The target is bacterial dihydrofolate reductase, the enzyme that reduces dihydrofolate to tetrahydrofolate. The site spans helices and neighbouring loops, mixing hydrophobic side chains with charged ones, mostly basic.

Target sequence: MKLILIAAVSKNGVIGKADALPWYIPEDLKHFKQMTTGKACLMGKRTFDSIMNRLKKPLPERESIVVSRQTDWQPPEGVKVFHSLEEALKYLEHHKEVMVIGGGQVYSQTIDKADKLILTEVHKEIDGDVLFPKFDKSLWNEVFREDHPEFSFVEYEKNEQ

Starting nanobody: EVQLVESGGGLVQPGGSLRLSCAASGFLFDDYDMSWVRQAPGKGLEWVATIDRYEGYPYYVDSVKGRFTISRDNAKKSLYLQMNSLRAEDTAVYYCARVPKGLTYLPKPGDFDHRGQGTLVTVSS

Here is the predicted structure of the unmutated complex.
């Protein structure tokens, strides 16, 4: 199983919020859809709720895997719920690729286990209180970069040790 | 040809709610970001909200944040605006508008390439 974190991250480390993005970058939303379509998407409950609020349904053409400690929540049909990250990863162990799509706590809990980071580096400093976890770039190889005036698409793969 | 037809406007008391709908035809609805704009009596057009075509992320003018919810249903080729906690200053003709491709900023009222004929919302005692 290849564990991949995908996120848009500001110059000062702020990730997008579930209710609204602090930037308007249509190319990033296209990129997110392209990178995640057809895959299992691991997320926290707050991220899932934001998706339901804006789309009135789970992400299309993606398997929704939600981690929530709430034991009395009934997910929509077709959505898998696990009450710990460990249980979710056990279920996912035979998947080829798993996309971690947020939020901040799920990113923090998974980054040390991740094989790849797919980041959109937004070229602005943004006010916000949810940060992408700090990671030691010396442990990662940059394997792709596409620069644009307001953002860059960047991919990092974990170094072989 | 592109058609955008709004509905759901009416008279409502302050604090009330309305749900606006927009039926789209004549284009690939899924390929476009969509917006609501409004025009209050005697005022210019004001951008209200935009929803993106890829993931359905919403953007709002500050005056409606927390009160209005934009959504879309691509299967029904429809755009919606749920308006809660309405105020007298929300009185306006509301227009469904298509965002042209290639914008790198939130649309301004003059940027839209197609707009419907509008639906009137009146918030009054």
């Amino acid at each position: 199983m290849k564990l991949i974190l995908i996120a848009a991250v500001s110059k000062n480390g702020v990730i997008g919020k579930a209710d609204a993005l602090p930037w308007y970058i249509p190319e990033d939303l296209k990129h997110f859809k392209q990178m995640t379509t057809g895959k299992a998407c691991l997320m926290g409950k707050r991220t899932f709720d934001s998706i339901m609020n804006r789309l009135k349904k789970p992400l299309p053409e993606r398997e929704s895997i939600v981690v929530s400690r709430q034991t009395d929540w009934q997910p929509p049909e077709g959505v898998k719920v696990f009450h710990s990250l460990e249980e979710a990863l056990k279920y996912l162990e035979h998947h080829k690729e798993v996309m971690v799509i947020g939020g901040g706590q799920v990113y923090s809990q998974t980054i040390d286990k991740a094989d790849k980071l797919i980041l959109t580096e937004v070229h602005k400093e943004i006010d916000g209180d949810v940060l992408f976890p700090k990671f030691d770039k010396s442990l990662w190889n940059e394997v792709f970069r596409e620069d644009h005036p307001e953002f860059s698409f960047v991919e990092y793969e974990k170094n072989e040790q | 040809e592109v058609q955008l037809v709004e509905s759901g406007g009416g008279l409502v008391q302050p604090g009330g709610s309305l749900r606006l709908s927009c039926a789209a035809s004549g284009f690939l609805f899924d390929d476009y970001d969509m917006s609501w704009v409004r025009q209050a009596p005697g005022k210019g057009l004001e951008w209200v909200a935009t929803i993106d075509r890829y993931e359905g992320y919403p953007y709002y003018v500050d005056s409606v944040k927390g009160r209005f919810t934009i959504s879309r249903d691509n299967a029904k080729k429809s755009l919606y605006l749920q308006m809660n906690s309405l105020r007298a200053e929300d009185t306006a003709v509301y227009y469904c508008a298509r965002v042209p491709k290639g914008l790198t900023y939130l649309p301004k009222p003059g940027d839209f390439d197609h707009r419907g004929q509008g639906t009137l919302v009146t918030v009054s005692s």

All structures and binding effects described here come from computation, and none has been measured. Residues are numbered sequentially along each chain, without an antibody numbering scheme. Mutations are always in the binder, and target residues are marked as such. Each step is made on the current lead, the best design so far, and compared with it.

Step 1 applies D33S/Y54F/L106P to the starting design. D33 in CDR1 hydrogen-bonds to target Y24, L106 in CDR3 rests against the same tyrosine, and Y54 in CDR2 lies on target L29 and K30. The variant ranks far worse and is dropped. It cannot be placed reliably on the target, so no contacts explain the loss, although disturbing two partners of one tyrosine may contribute.

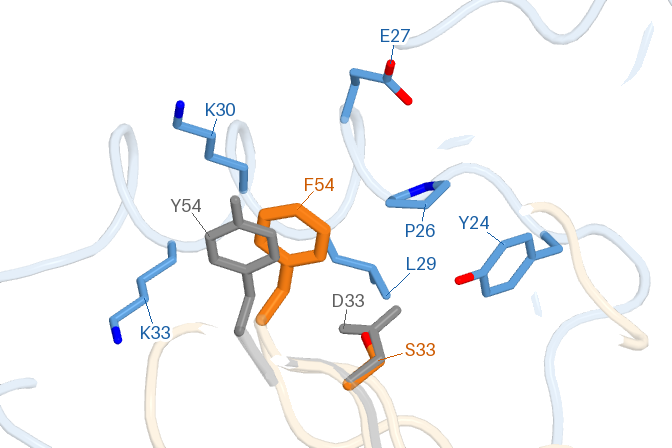
Y54F and D33S laid onto the earlier pose near target Y24, L29 and K30, with old side chains gray, new ones orange and target residues blue. Here and below, any dashes link polar atoms that lie close in one sampled model; the text follows the consensus of the predictions, so the two can differ.

Step 2 is G56Y, at a CDR2 glycine that only grazes target R54 and L55. Predicted affinity increases, making this the current lead. The new ring sits against target L55, and binder E55 gains a salt bridge to target R54. Covering the leucine and adding a charge pair probably both help.

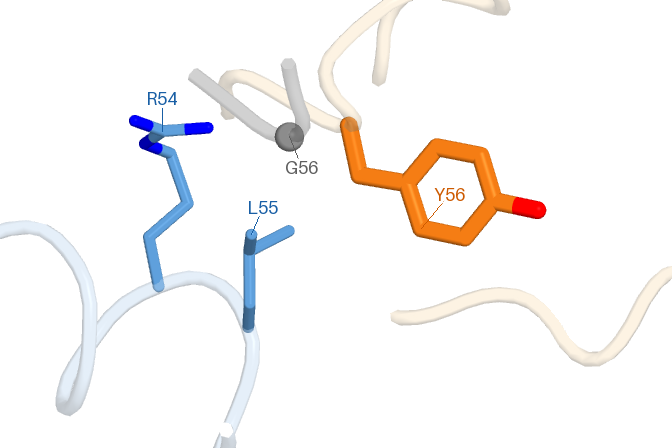
G56Y beside target R54 and L55.

Step 3, Y105R, replaces a CDR3 tyrosine in marginal contact with target Y24. The design ranks better, and the mutation is kept. Arginine makes equally little contact there, so the contacts leave the gain unexplained.

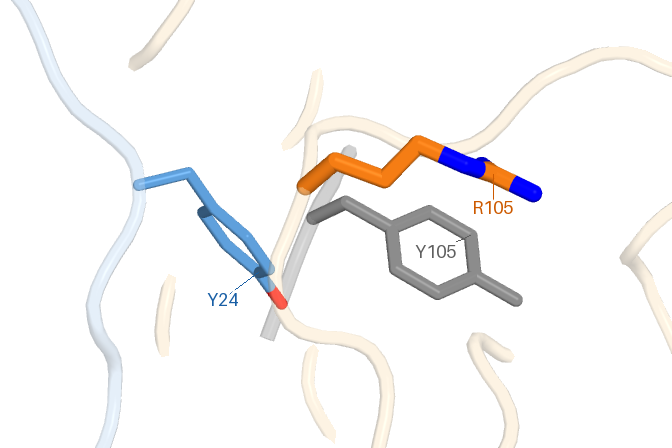
Y105R near target Y24.

Step 4 rewrites part of CDR2 with Y56G/Y57F/P58G. Y56 lies on target L55 and P58 on target R54, while Y57 touches target L21, L29 and R54 and hydrogen-bonds to the target L21 backbone. Predicted affinity increases, and all three mutations carry forward, returning position 56 to glycine.

F57 now nestles among target L29, R54, L55 and L59, and G58 forms a backbone-to-backbone hydrogen bond with target R54. Binder D52, Y54 and Y59 gain contacts, while E55 loses some. A ring without a hydroxyl plausibly suits the leucine cluster, and glycine supplies the backbone NH that proline lacks, but their contributions cannot be separated.

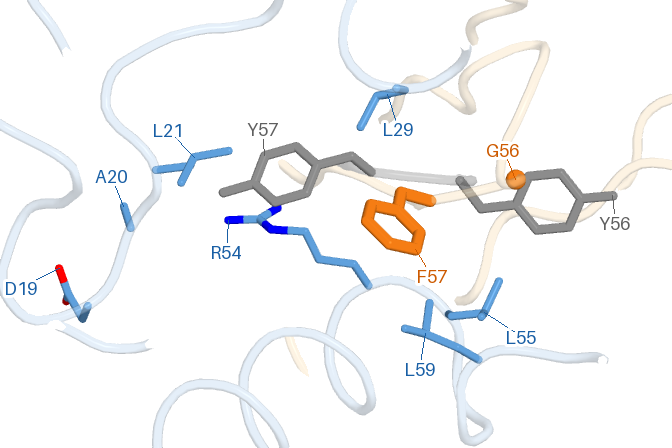
Y57F and Y56G with target L21, L29, R54, L55 and L59.

Step 5 makes D33S alone, where the aspartate both touches and hydrogen-bonds to target Y24. It ranks worse than the current lead. Serine hardly reaches the tyrosine, and binder T104 loses its packing against target E150. In this setting, the shorter side chain seems unable to hold the bond.

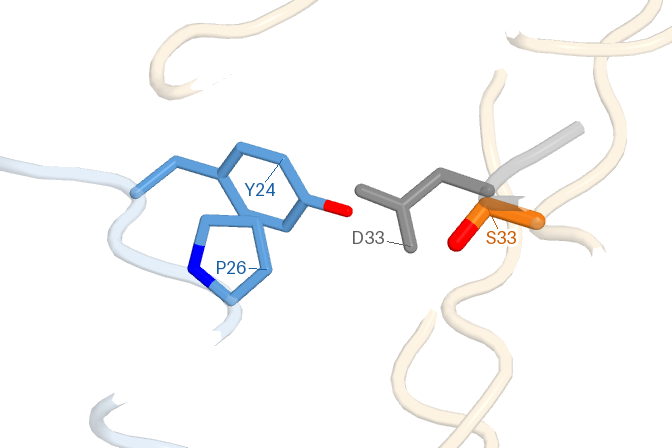
D33S next to target Y24 and P26.

Step 6 combines R53I/Y54F/L103W. R53 forms a salt bridge with target E27, and L103 skims target Y24 and P26. Y54 covers target P26, L29 and K30 and has a backbone hydrogen bond to target K33. Predicted affinity decreases sharply, and no dependable pose emerges. The removed charge pair or the bulky tryptophan could be involved, but the cause is unresolved.

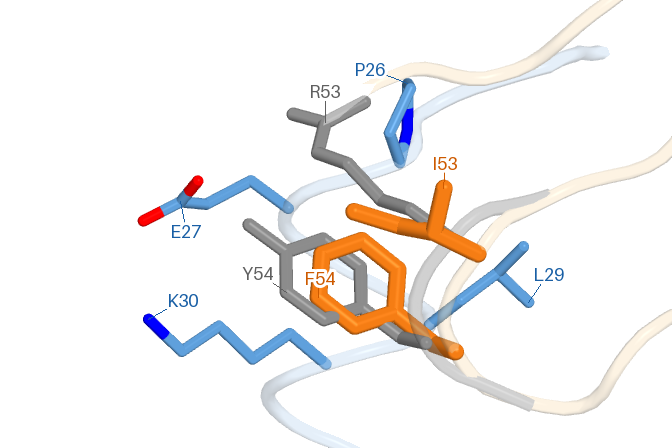
Y54F and R53I with target P26, E27, L29 and K30.

In step 7, D52L/Y54L/Y59G changes three CDR2 side chains. D52 contacts target Y24 and L29, Y54 lies along target P26, L29 and K30, and Y59 spans target Y24 and R54. This design ranks far worse. Its placement is too uncertain to read contacts from, though losing two aromatic rings and a carboxylate probably removes much of the complementary surface.

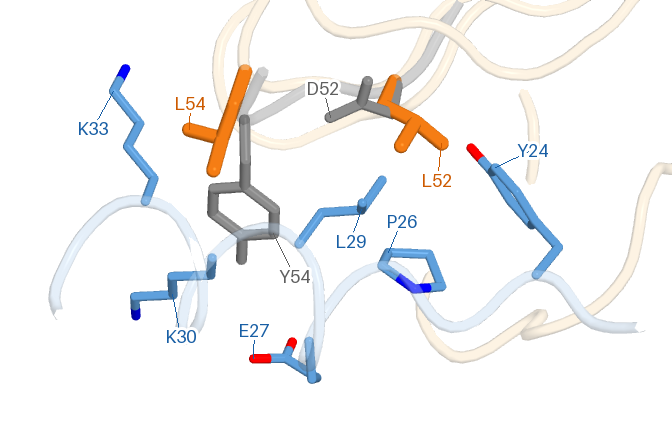
Y54L and D52L laid onto the earlier pose, near target Y24, P26, L29 and K30.

Step 8 is Y59Q, a single mutation of the ring between target Y24 and R54. Predicted affinity decreases, so the current lead stands. Glutamine only brushes target W23, Y24 and R54. Binder D52 also loses its packing on target Y24, and G58 loses a hydrogen bond to target R54, suggesting that the ring supports its neighbours as well as making its own contacts.

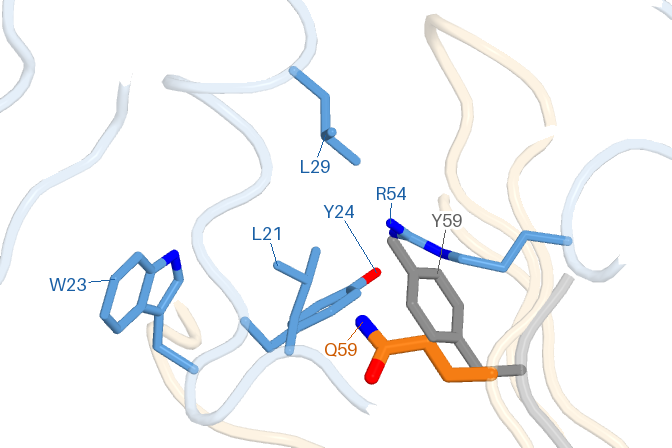
Y59Q among target L21, W23, Y24 and R54.

Step 9, D33S/R53P, replaces the aspartate bonded to target Y24 and the arginine paired with target E27. The variant ranks better and becomes the current lead. P53 has no persistent target contact, yet S33 now keeps both the hydrogen bond and the packing with target Y24. Binder T50 and the T104 backbone also engage that tyrosine, and Y59 reaches target L21.

Since D33S alone ranks worse on the same parent, the difference lies with R53P. Proline may shape CDR2, or removing arginine may free space, so that the loops settle around the tyrosine. Whether serine is preferable to aspartate beside this proline is not isolated.

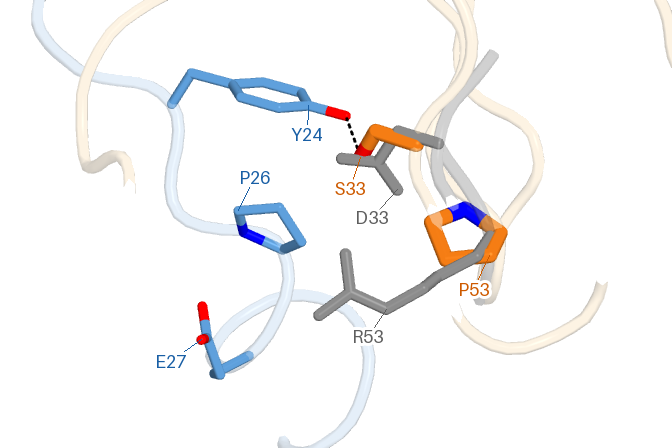
D33S and R53P with target Y24, P26 and E27.

Step 10 introduces Y54F/L103I. Y54 now rests on target P26 and K30, with its backbone bond to target K33, while L103 makes only glancing contact with target Y24 and P26. Predicted affinity is essentially unchanged, and neither mutation is kept. F54 reproduces the tyrosine's contacts, which suggests that the hydroxyl is dispensable. I103 meets target Y24 without an evident net benefit.

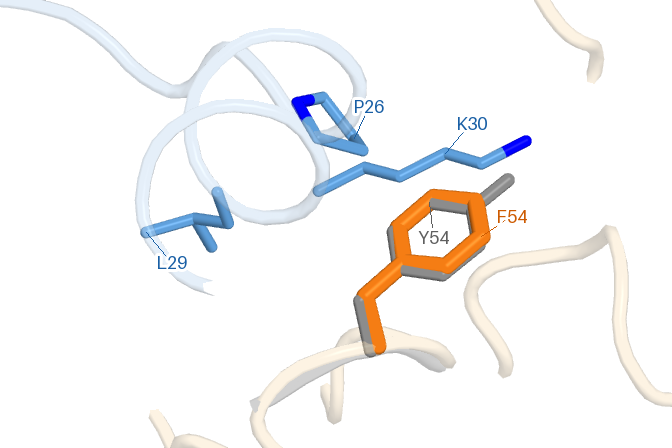
Y54F against target P26, L29 and K30.

Step 11 is S33D/F57Y/G58T. S33 bonds to target Y24, F57 occupies the target's leucine cluster, and G58 pairs with the backbone of target R54. The result ranks far worse. D33 retains the bond to target Y24, but T58 makes no stable contact. Y57 leaves target L55 and L59 for target D19 and L21, hydrogen-bonding to target R54 and the target A18 backbone. These new polar contacts apparently fail to repay the lost leucine packing and backbone pairing.

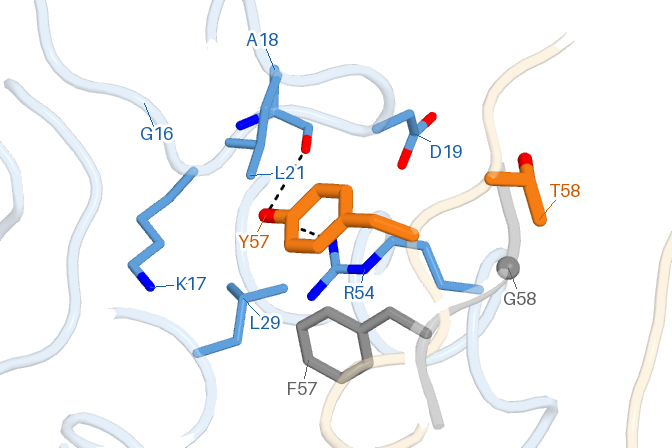
F57Y and G58T with target A18, D19, L21, L29 and R54.

Step 12 puts two prolines into CDR3 with R105P/L106P. R105 shares a backbone-to-backbone hydrogen bond with target Y24, and L106 leans on target L21 and Y24. There is a large decrease in predicted affinity. P105 loses the bond, P106 keeps only target L21, and binder T104 stops packing against target I25 and E150. Prolines restrict the backbone and cannot donate a hydrogen bond, which likely spoils the fit of this stretch.

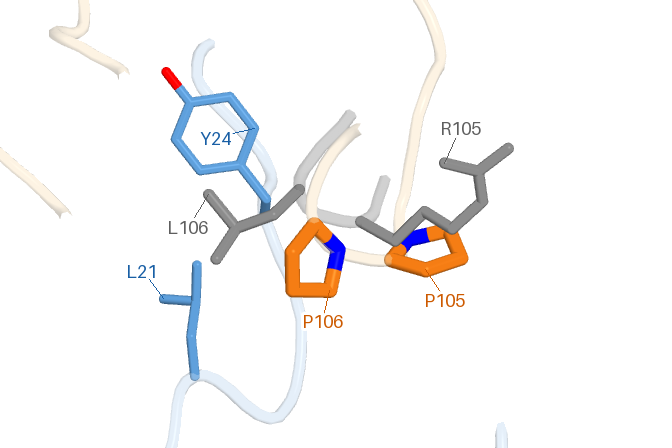
R105P and L106P beside target L21 and Y24.

Step 13, Y54E/G58E, replaces the ring on target P26 and K30 and the glycine bonded to target R54. It ranks far worse than the current lead. E54 gains a salt bridge to target K33 but leaves target P26, while E58 keeps the backbone bond and touches target K56. These contacts only partly explain so large a loss. Exposed charge pairs may be worth less than the ring's packing, and position 58 may need glycine's flexibility.

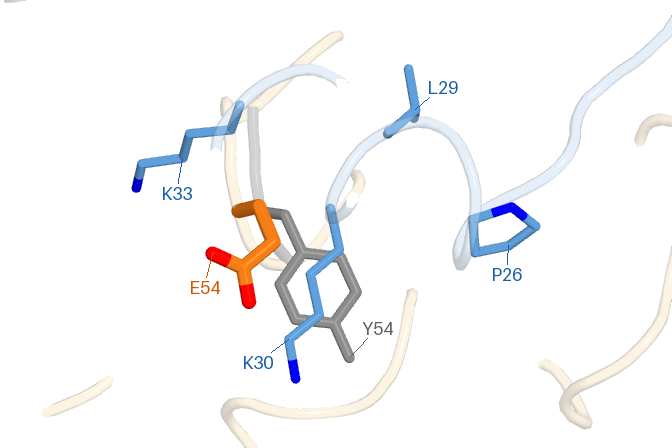
Y54E with target P26, L29, K30 and K33.

Step 14 brings in E55Y/G58Y. E55 lies against target L29 and K33 and forms a salt bridge with target R62, and G58 holds the backbone of target R54. Predicted affinity decreases steeply. Y55 adds contact with target L59 and hydrogen-bonds to target K33 and R62, but the charge pair is gone. Y58 loses the backbone bond, and binder F57 loses target L59. Despite new contacts elsewhere, two large rings may crowd this turn.

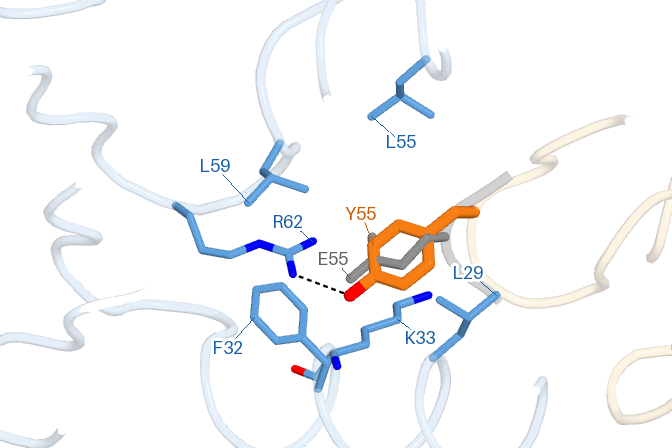
E55Y among target L29, K33, L59 and R62.

In step 15, Y54W/Y59I exchanges two tyrosines, the first on target P26 and K30, the second on target L21, Y24 and R54. The pair ranks worse. W54 trades target P26 for target L29, and I59 no longer reaches target R54. Binder L106 loses target L21, and D52 loses its packing on target Y24, as it does with Y59Q. That echo hints that tyrosine fits position 59 better, though the tryptophan may share responsibility.

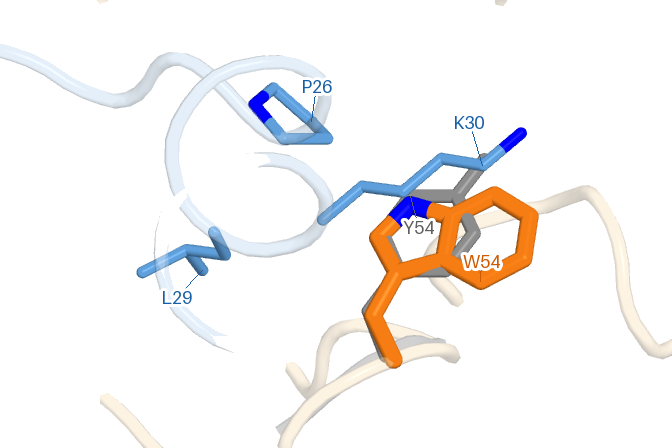
Y54W near target P26, L29 and K30.

Step 16 makes D52E/F57V/G102M. D52 touches target Y24 and L29, with a backbone hydrogen bond to the former. F57 contacts target L29, R54, L55 and L59, and G102 scarcely meets target E27. Predicted affinity decreases greatly, and the complex has no trustworthy pose to explain why. Valine may underfill the leucine cluster, or the longer side chains at 52 and 102 may not fit.

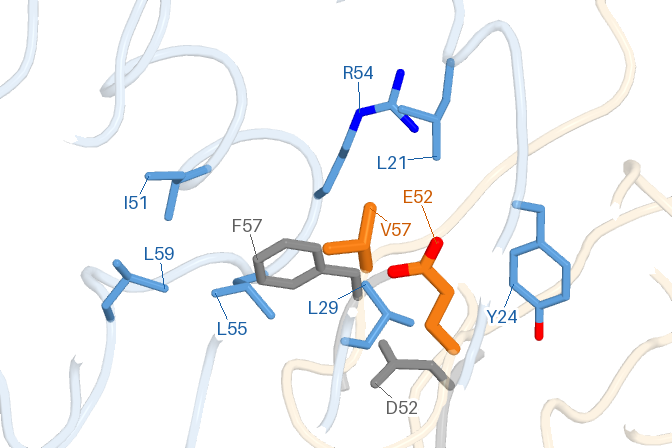
F57V and D52E with target Y24, L29, R54, L55 and L59.

Step 17 is S33E/Y54I, changing the serine bonded to target Y24 and the ring over target P26 and K30. The variant ranks far worse. E33 still bonds to the tyrosine, and I54 touches target L29, K30 and K33 but not target P26. The three contacts that binder T50, Y59 and T104 gain in step 9 all disappear. The longer glutamate may hold the loops away from the target, although its effect is not separated from that of Y54I.

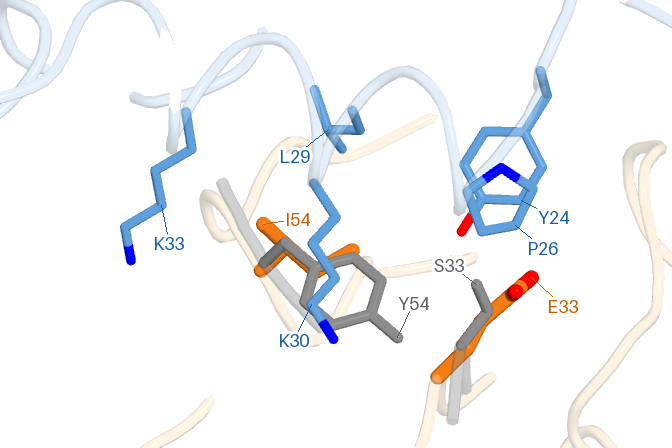
Y54I and S33E with target Y24, P26, L29, K30 and K33.

The best design overall is the one from step 9. It differs from the starting nanobody by D33S/R53P/Y57F/P58G/Y105R, ranks far better than it, and has a confidently predicted interface.

Final sequence: EVQLVESGGGLVQPGGSLRLSCAASGFLFDDYSMSWVRQAPGKGLEWVATIDPYEGFGYYVDSVKGRFTISRDNAKKSLYLQMNSLRAEDTAVYYCARVPKGLTRLPKPGDFDHRGQGTLVTVSS

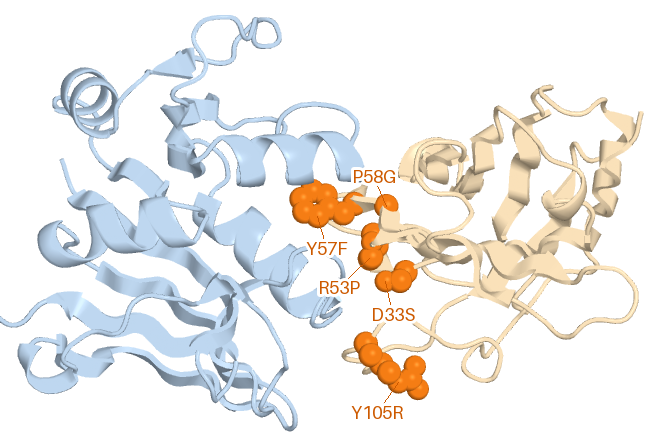
The whole final complex, with the target pale blue, the binder pale orange and side chains that differ from the start as orange spheres.

The predictions favor a binder that surrounds target Y24 and fills the cluster of target L29, L55 and L59. Around the tyrosine, they favor a small hydrogen-bonding residue at binder position 33, with serine succeeding only alongside P53. Binder T50, D52, an aromatic Y59 and a hydrophobic L106 complete that enclosure, together with backbone bonds from T104 and R105. Arginine is preferred to tyrosine at 105, for unclear reasons. At the leucine cluster, the favored arrangement is a nonpolar ring at 57 followed by a glycine that pairs with the backbone of target R54. Position 54 appears best served by tyrosine or phenylalanine over target P26 and K30, and position 55 by an acid facing target R62.

The predictions disfavor prolines at 105 and 106, larger residues at 58, and loss of the ring at 54, 57 or 59, though most of this evidence comes from combined mutations. They also disfavor adding salt bridges or hydrogen bonds at the expense of existing aromatic packing and backbone pairing.